Designing an antibody against holo-ACP synthase

The surface this antibody covers is a mostly helical patch of holo-ACP synthase from Elusimicrobia bacterium UBA7019, where hydrophobic side chains lie beside charged and polar ones. Every structure and outcome here is a computed prediction, and none comes from an experiment.

Target sequence: MNIGIDIEEIKRFQKLLKDKNFIELVFSRDEIEYCSSKKKNAVQHFAVRFAGKEAVWKAINKSKKLVITDISFKNSVLGKPEVYIKGKKASYIDISFSHNKTTVVAVAVSSK

Starting antibody variable domains: VH: EVQLQQSGTVLARPGTSVKMSCKASGYDFEDKFMHWVKQRPGQGLEWIGSIIPLVGITNYKQKFKGKAKLTAVTSASTAYMEVNSLTNEDSAVYYCTREDSDIGFDYWGQGTLVTVSA VL: DIQMTQTTSSLSASLGDRVTIGCRASQDISNRLNWYQQKPDGAVRLLIYYVDKLQSGVPSRFSGSGSGTHFSLTISNLEQEDIGTYFCHQEDPRHSTFGSGTKLEIK

Modelled complex:
Amino acid sequence: MNIGIDIEEIKRFQKLLKDKNFIELVFSRDEIEYCSSKKKNAVQHFAVRFAGKEAVWKAINKSKKLVITDISFKNSVLGKPEVYIKGKKASYIDISFSHNKTTVVAVAVSSK
Amino acid sequence: EVQLQQSGTVLARPGTSVKMSCKASGYDFEDKFMHWVKQRPGQGLEWIGSIIPLVGITNYKQKFKGKAKLTAVTSASTAYMEVNSLTNEDSAVYYCTREDSDIGFDYWGQGTLVTVSA
Amino acid sequence: DIQMTQTTSSLSASLGDRVTIGCRASQDISNRLNWYQQKPDGAVRLLIYYVDKLQSGVPSRFSGSGSGTHFSLTISNLEQEDIGTYFCHQEDPRHSTFGSGTKLEIK
Repeated sequence: MNIGIDIEEIKRFQKLLKDKNFIELVFSRDEIEYCSSKKKNAVQHFAVRFAGKEAVWKAINKSKKLVITDISFKNSVLGKPEVYIKGKKASYIDISFSHNKTTVVAVAVSSK
Repeated sequence: EVQLQQSGTVLARPGTSVKMSCKASGYDFEDKFMHWVKQRPGQGLEWIGSIIPLVGITNYKQKFKGKAKLTAVTSASTAYMEVNSLTNEDSAVYYCTREDSDIGFDYWGQGTLVTVSA
Repeated sequence: DIQMTQTTSSLSASLGDRVTIGCRASQDISNRLNWYQQKPDGAVRLLIYYVDKLQSGVPSRFSGSGSGTHFSLTISNLEQEDIGTYFCHQEDPRHSTFGSGTKLEIK
């Protein structure tokens, strides 16, 4: 069992999220659609998914073969975030997101 | 005023490595892409790759993966590029340049000349 | 990889002329097309971004046009300081490509 955690200040992402090149490089189309739909809350939803990518990377990147941009999230029908590695669902990884007004945190647990 | 100051000329032998620097001033260094561009004598501009200093994400043109390594030290507002296993084909001027919010490469360093000779 | 082609490698013109430099992309680049000038001393500056938008501090005699895969840089009323090499550039966050350049000389 492997665990990764990451915490991010939402404020750090406000300028980066205005950069279309950053958004397209780091986030999947599904993530962009989902986060952008949150209107004024879009920044925190992007920030927590970035924290999620870091957390998953810390949990599973033993050989350093993965990069952060290989990791994405998609919500299930019931609203639970599910982890995708290079576009393939990684059911062996569980992810949890949390936030307050200024900060996001993500925890990833891998059974492998 | 935005300025990118690059390190000085390097004379190197084949098979060695060189690490060059690009010190930024006049803007929030960590928030913008820093790009690196190669120009061989008498040739055009060739994009090498980029780094986002705030998050450390790098991206490379395929031919430079494993050949060039981009890093940044945000507390020093300095980007670095290391080129390994030098050959004569690595003799070039190397530029750093900033990307500003989808405008393109709006400020360029003065370039670092690297000469590789036996 | 996207290829950026500038078929004219050098161009000679007289002061006051109107000069047009062409650039072709191997595929549609969503108008993410920029133009740069490299002076003889090696200094590079951005002239035009997003096909036709003039960068601050660049003289209005420079203009850009085109769409899709065909693009042009036009210099009206050519001046001595316009000597240099002009590069088109497609900007993509995963890979970026410059044209081979067009060297402009004054007769």

Residues are numbered sequentially along each chain, not by an antibody convention. Antibody residues are marked heavy or light, and its binding loops are H1 to H3 and L1 to L3. Each variant is compared with the parent sequence, the best design up to that point.

1. Problem: What are heavy Phe33→Trp, heavy Leu54→Phe and light Glu91→Asp likely to do to binding? Solution: Likely diminish it greatly. In the parent, heavy Phe33 (H1) rests against target Asn21, Phe22 and Leu25, heavy Leu54 (H2) meets target Arg12 and Leu16, and light Glu91 (L3) hydrogen-bonds to target Asn21. The variant cannot be placed reliably. Larger rings may crowd the interface, or the shorter acid may fall short.

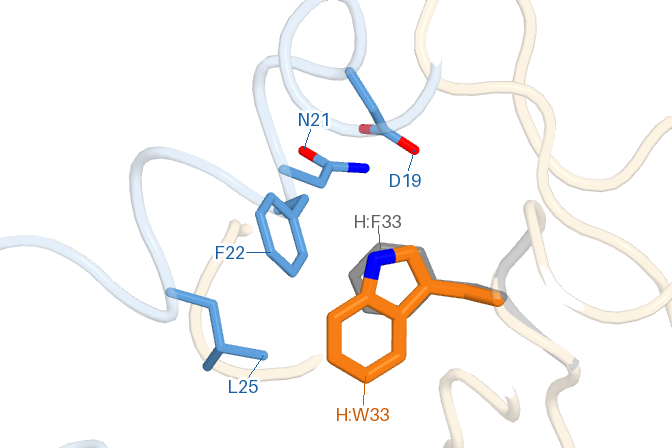
Heavy Phe33→Trp overlaid on the parent's pose near target Asn21, Phe22 and Leu25, with the old side chain gray, the new one orange and target residues blue. Dashes in these pictures mark polar contacts in a single prediction; the description keeps to bonds found in a majority of the models.

2. Problem: Does the variant with heavy Asp28→Tyr, heavy Phe33→Asn and light Arg32→Leu outperform the parent sequence? Solution: No, it is predicted to underperform badly, with no dependable pose. The edits remove heavy Asp28's salt bridge from H1 to target Lys15, heavy Phe33's aromatic packing, and light Arg32's hydrogen bond from L1 to target Asn21. Any of these losses could matter.

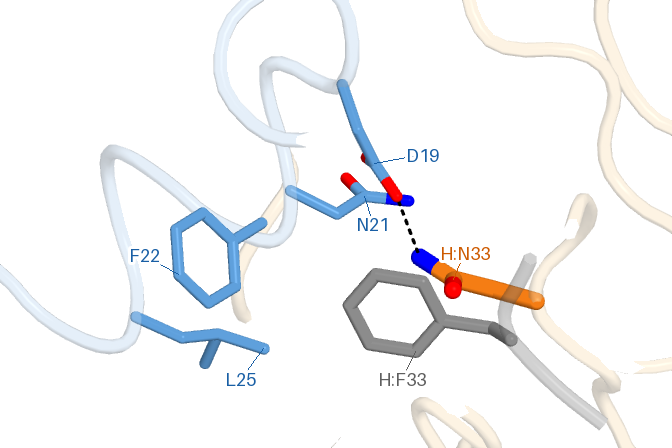
Heavy Phe33→Asn beside target Asn21, Phe22 and Leu25.

3. Problem: How would you rate heavy Asn59→His with heavy Glu99→Thr? Solution: Very harmful, most likely. In the parent, heavy Asn59 (H2) only grazes target Leu25, while heavy Glu99 (H3) hydrogen-bonds to target Asn21 and sits near the like-charged target Asp19. No clear binding arrangement emerges, so we cannot tell which edit is responsible.

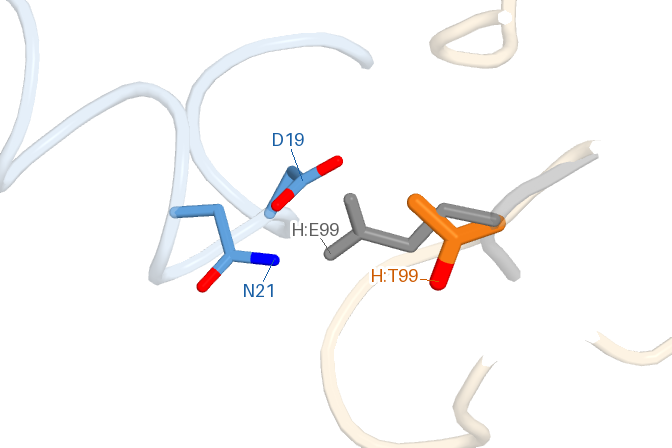
Heavy Glu99→Thr near target Asp19 and Asn21.

4. Problem: What should heavy Ile52→Tyr, Leu54→Val and Val55→Thr, all in H2, do to binding? Solution: Likely diminish it. Heavy Ile52 originally contacts target Leu16 and Phe22, heavy Leu54 covers target Arg12 and Leu16, and heavy Val55 touches target Phe50. The new pose is uncertain, but adding hydroxyls and shortening a leucine plausibly suits this oily patch poorly.

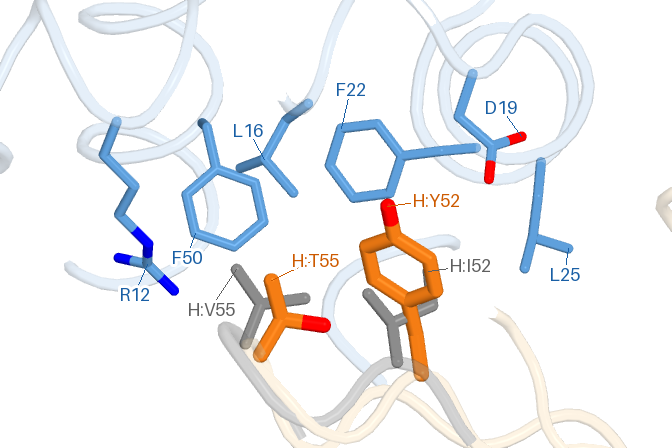
Heavy Val55→Thr and Ile52→Tyr among target Leu16, Phe22 and Phe50.

5. Problem: Does heavy Glu99→Thr with light Glu91→Gln outperform the parent sequence? Solution: No, they are predicted to perform alike, and the parent stays. Both positions give up hydrogen bonds to target Asn21 and now only brush it. Light Arg32 loses its bond there too, along with its unfavorable closeness to target Lys20. Perhaps in compensation, heavy Ser101 (H3) gains a backbone hydrogen bond with target Asn21, and light Pro93 (L3) reaches target Leu25. Since heavy Thr99 is tolerated here, suspicion in variant 3 shifts toward heavy His59.

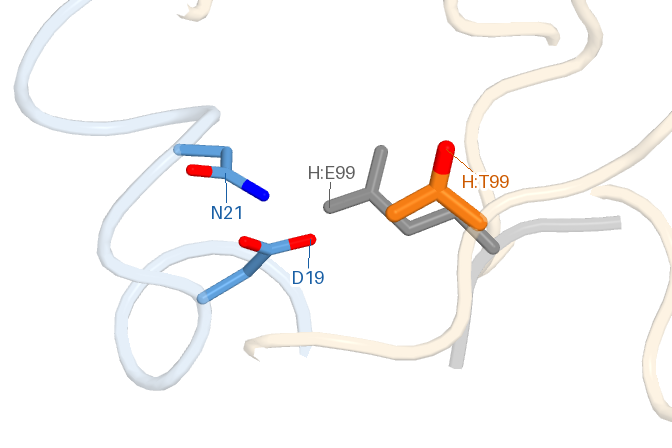
Heavy Glu99→Thr alongside target Asp19 and Asn21.

6. Problem: How do heavy Ile52→Trp and light Pro93→Lys rate? Solution: Severely harmful, most likely. In the parent, heavy Ile52 fits against target Leu16 and Phe22, and light Pro93 against target Asn21. The variant finds no convincing pose. Tryptophan may be too bulky, and replacing proline may loosen L3.

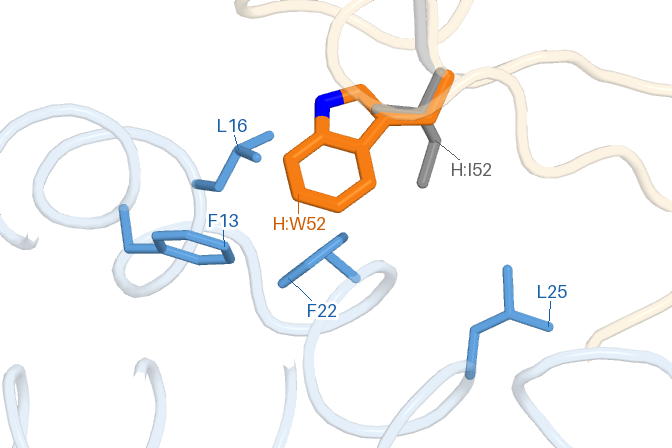
Heavy Ile52→Trp superimposed on the parent's pose near target Phe13, Leu16, Phe22 and Leu25.

7. Problem: What is light Pro93→Phe likely to do by itself? Solution: Likely diminish binding sharply. The proline lies against target Asn21, and no trustworthy pose survives its replacement. With lysine also present in a poor variant, the inference is that this position needs proline's compactness or its backbone restraint.

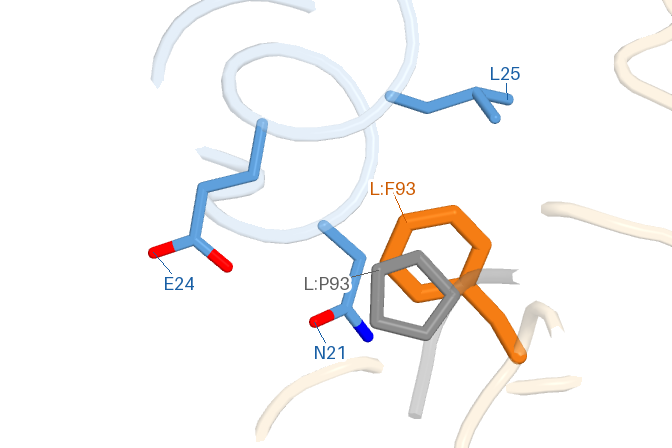
Light Pro93→Phe near target Asn21, Glu24 and Leu25.

8. Problem: Does heavy Ile57→Leu with light Arg94→Phe outperform the parent sequence? Solution: No, it is predicted to underperform. Heavy Ile57 (H2) starts against target Phe50, while light Arg94 (L3) lies along target Leu25 and hydrogen-bonds to the backbone of target Glu24. The variant's placement is unresolved, though a phenylalanine side chain cannot donate that bond.

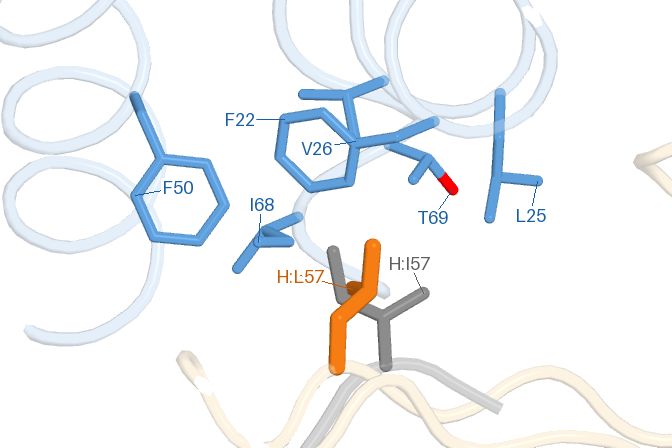
Heavy Ile57→Leu amid target Phe22, Leu25, Phe50 and Ile68.

9. Problem: How does heavy Ile57→Leu rate alone? Solution: Beneficial, most likely, and it joins the parent sequence. The side chain trades target Phe50 for Phe22, Leu25 and Ile68, and light Arg32 no longer sits close to target Lys20. Leucine branches farther from the backbone, which may fit this hydrophobic surface better. The result also implicates light Arg94→Phe in variant 8.

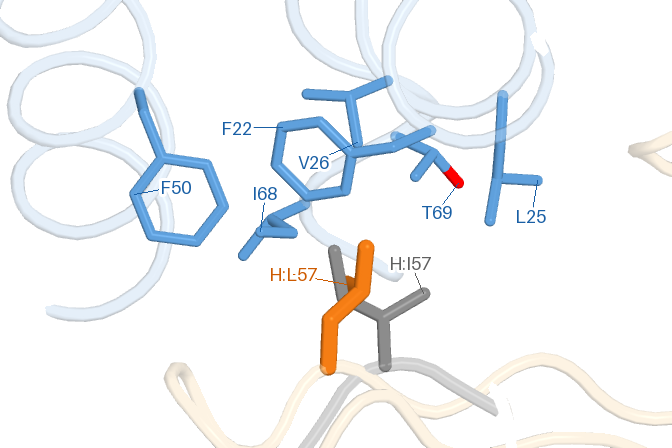
Heavy Ile57→Leu with target Phe22, Leu25, Phe50 and Ile68.

10. Problem: What is heavy Phe105→Leu, in H3, likely to do to binding? Solution: Likely nothing, so the parent stays. Neither side chain makes a lasting contact with the target, which probably explains the indifference.

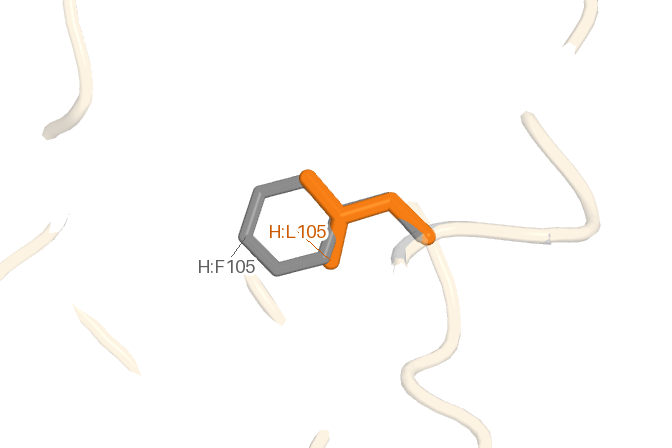
Heavy Phe105→Leu, with no target residue near enough to draw.

11. Problem: Does the variant with heavy Asp31→Asn, heavy Val55→Phe and light His95→Thr outperform the parent sequence? Solution: Yes, it is predicted to, and all three edits carry forward. Heavy Val55 by now touches target Leu16 and Phe50; the phenylalanine keeps those and adds Arg12, Phe13 and Phe22. Heavy position 31 (H1) rests on target Lys15 before and after, light position 95 (L3) has no stable contact, and light Arg32 again approaches target Lys20. Broader hydrophobic packing is a plausible cause, but no edit is isolated.

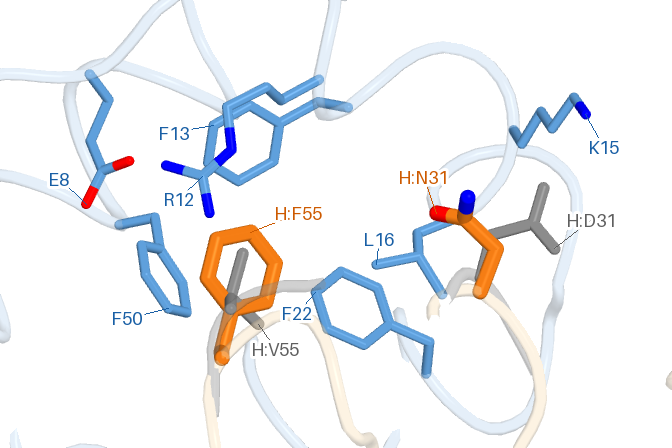
Heavy Val55→Phe and Asp31→Asn near target Arg12, Phe13, Lys15, Leu16, Phe22 and Phe50.

12. Problem: How would you rate heavy Phe55→Leu with heavy Leu57→Ile? Solution: Very harmful, most likely, and the pose becomes unreliable. The edits remove the ring that spans the target's hydrophobic patch and reverse the change from variant 9, at a leucine now resting on target Ile68. Altering both neighbors may spoil the fit of H2.

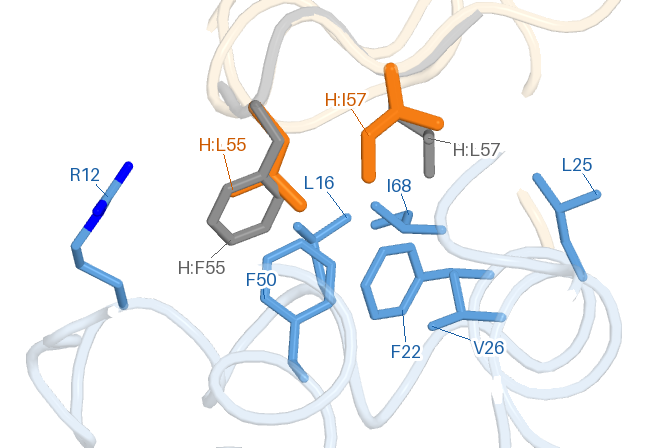
Heavy Phe55→Leu and Leu57→Ile overlaid on the parent's pose near target Leu16, Phe22, Phe50 and Ile68.

13. Problem: What are heavy Ser101→Asp, light Arg32→His and light Tyr50→Gly likely to do? Solution: Likely diminish binding greatly. In the parent, heavy Ser101 touches target Asp19, light Arg32 bonds to target Asn21 and forms a salt bridge with target Glu24, and light Tyr50 (L2) skims target Lys20. With no credible new pose, we can only suspect repulsion between aspartates or the loss of arginine's reach and charge.

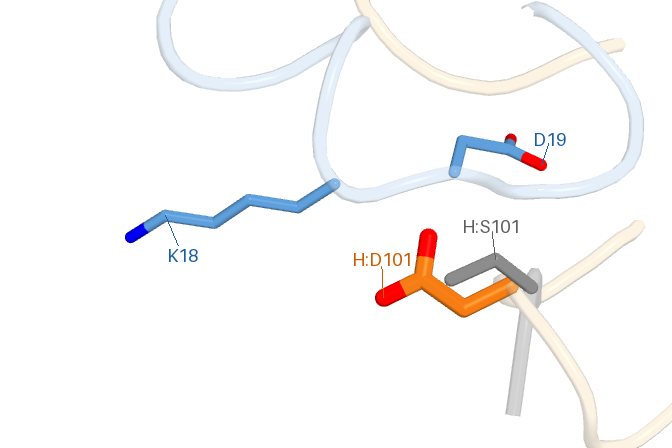
Heavy Ser101→Asp superimposed on the parent's pose beside target Lys18 and Asp19.

14. Problem: Does the variant with heavy Ile52→Val, heavy Phe55→Leu and light Tyr50→Phe outperform the parent sequence? Solution: No, they are expected to perform alike, and the parent stays. Heavy Val52 still meets target Leu16, and heavy Leu55 keeps all the ring's partners except target Arg12. Heavy Leu57 regains target Phe22, while light position 50 loses its faint contact. Leucine can therefore serve at heavy 55, suggesting that variant 12 suffers from heavy Ile57 or from the pairing.

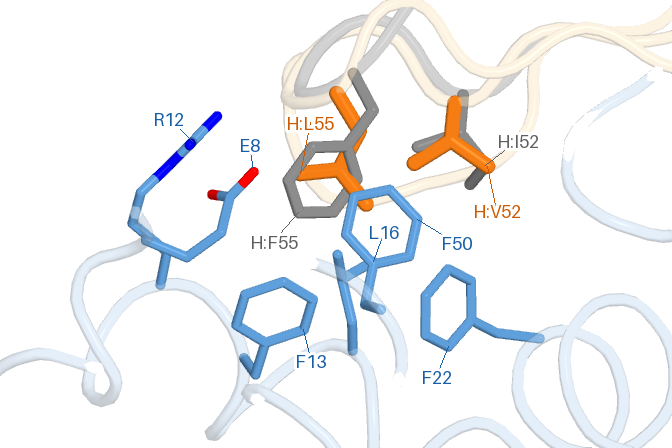
Heavy Phe55→Leu and Ile52→Val near target Arg12, Phe13, Leu16, Phe22 and Phe50.

15. Problem: How does heavy Ser101→Leu rate? Solution: Harmful, most likely. The leucine keeps serine's contact with target Asp19 and adds target Lys18, so extra contact is no guarantee of a gain. An oily side chain without a hydroxyl is probably a poor partner for these charged residues.

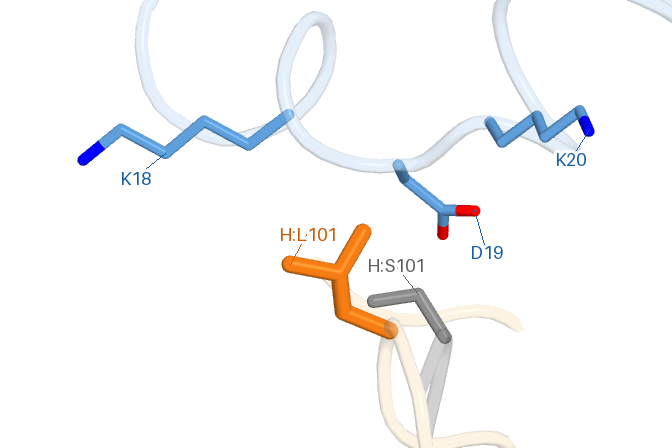
Heavy Ser101→Leu beside target Lys18, Asp19 and Lys20.

16. Problem: What is heavy Phe55→Trp likely to do to binding? Solution: Likely diminish it drastically. Phenylalanine nestles among target Arg12, Phe13, Leu16, Phe22 and Phe50, whereas tryptophan yields no settled pose. A site that accommodates valine, leucine and phenylalanine seems to lack room for a double ring.

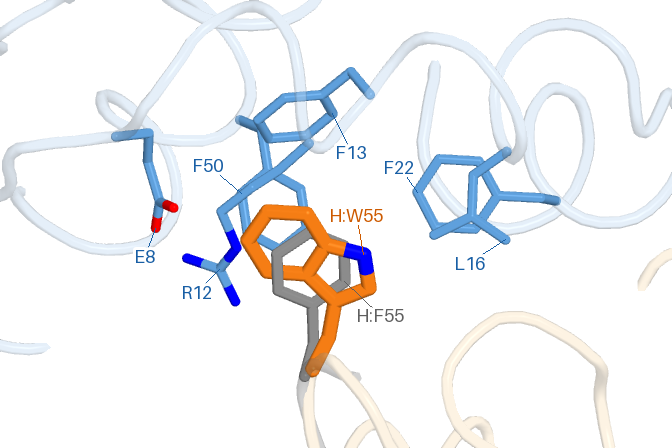
Heavy Phe55→Trp overlaid on the parent's pose among target Arg12, Phe13, Leu16, Phe22 and Phe50.

17. Problem: Does heavy Glu99→Leu with heavy Ile103→Val outperform the parent sequence? Solution: Yes, by prediction, and both edits are kept. Heavy Leu99 gives up the hydrogen bond to target Asn21 but still lies against it, and the like-charge pairing with target Asp19 disappears. Heavy Ser101 now hydrogen-bonds to both, while light Arg94 loses its bond to the backbone of target Glu24. Heavy position 103 (H3) makes no persistent contact either way. Charge relief may help, but threonine also removes the charge without a gain in variant 5, so leucine's packing or the accompanying edit may matter.

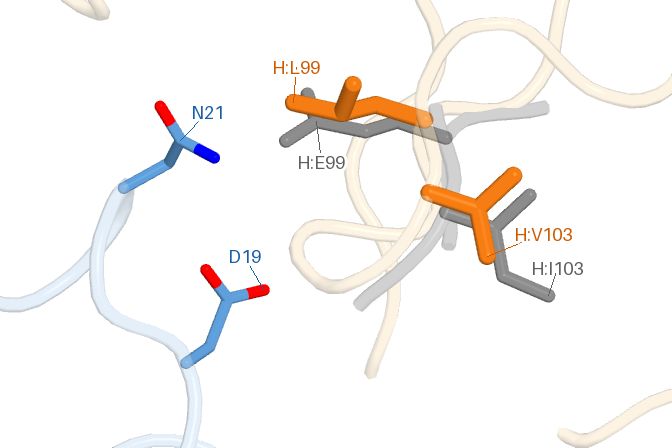
Heavy Glu99→Leu and Ile103→Val, with target Asp19 and Asn21.

Variant 17 is the best design overall. It carries heavy Asp31→Asn, Val55→Phe, Ile57→Leu, Glu99→Leu and Ile103→Val, plus light His95→Thr. It is predicted to bind far better than the starting antibody, with moderate confidence in the modelled interface.

Final sequence: VH: EVQLQQSGTVLARPGTSVKMSCKASGYDFENKFMHWVKQRPGQGLEWIGSIIPLFGLTNYKQKFKGKAKLTAVTSASTAYMEVNSLTNEDSAVYYCTRLDSDVGFDYWGQGTLVTVSA VL: DIQMTQTTSSLSASLGDRVTIGCRASQDISNRLNWYQQKPDGAVRLLIYYVDKLQSGVPSRFSGSGSGTHFSLTISNLEQEDIGTYFCHQEDPRTSTFGSGTKLEIK

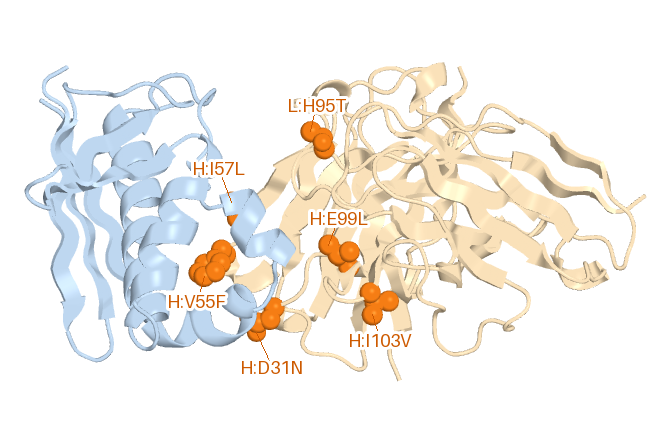
The final complex, with the target pale blue, the antibody pale orange and side chains that differ from the start as orange spheres.

What does this target want, then? The predictions favor well-fitted hydrophobic side chains over target Phe13, Leu16, Phe22, Leu25, Phe50 and Ile68. That means phenylalanine at heavy 55 (leucine works in one combination), leucine at heavy 57, and isoleucine or valine at heavy 52. Heavy Phe33 and Leu54 complete this cover, although neither is tested alone.

Around target Asp19 and Asn21, the predictions favor a small hydrogen-bonding serine at heavy 101 and, more tentatively, leucine at heavy 99. The preferred design also holds target Asn21 with light Arg32 and Glu91, and keeps salt bridges from heavy Asp28 to target Lys15 and from light Arg32 to target Glu24. Light Pro93 and Arg94, beside target Leu25, look worth preserving.

The predictions argue most directly against tryptophan at heavy 55, leucine at heavy 101, and phenylalanine at light 93 or 94. Large rings at heavy 52 and an acid at heavy 101 are also suspect, though they appear only alongside other edits.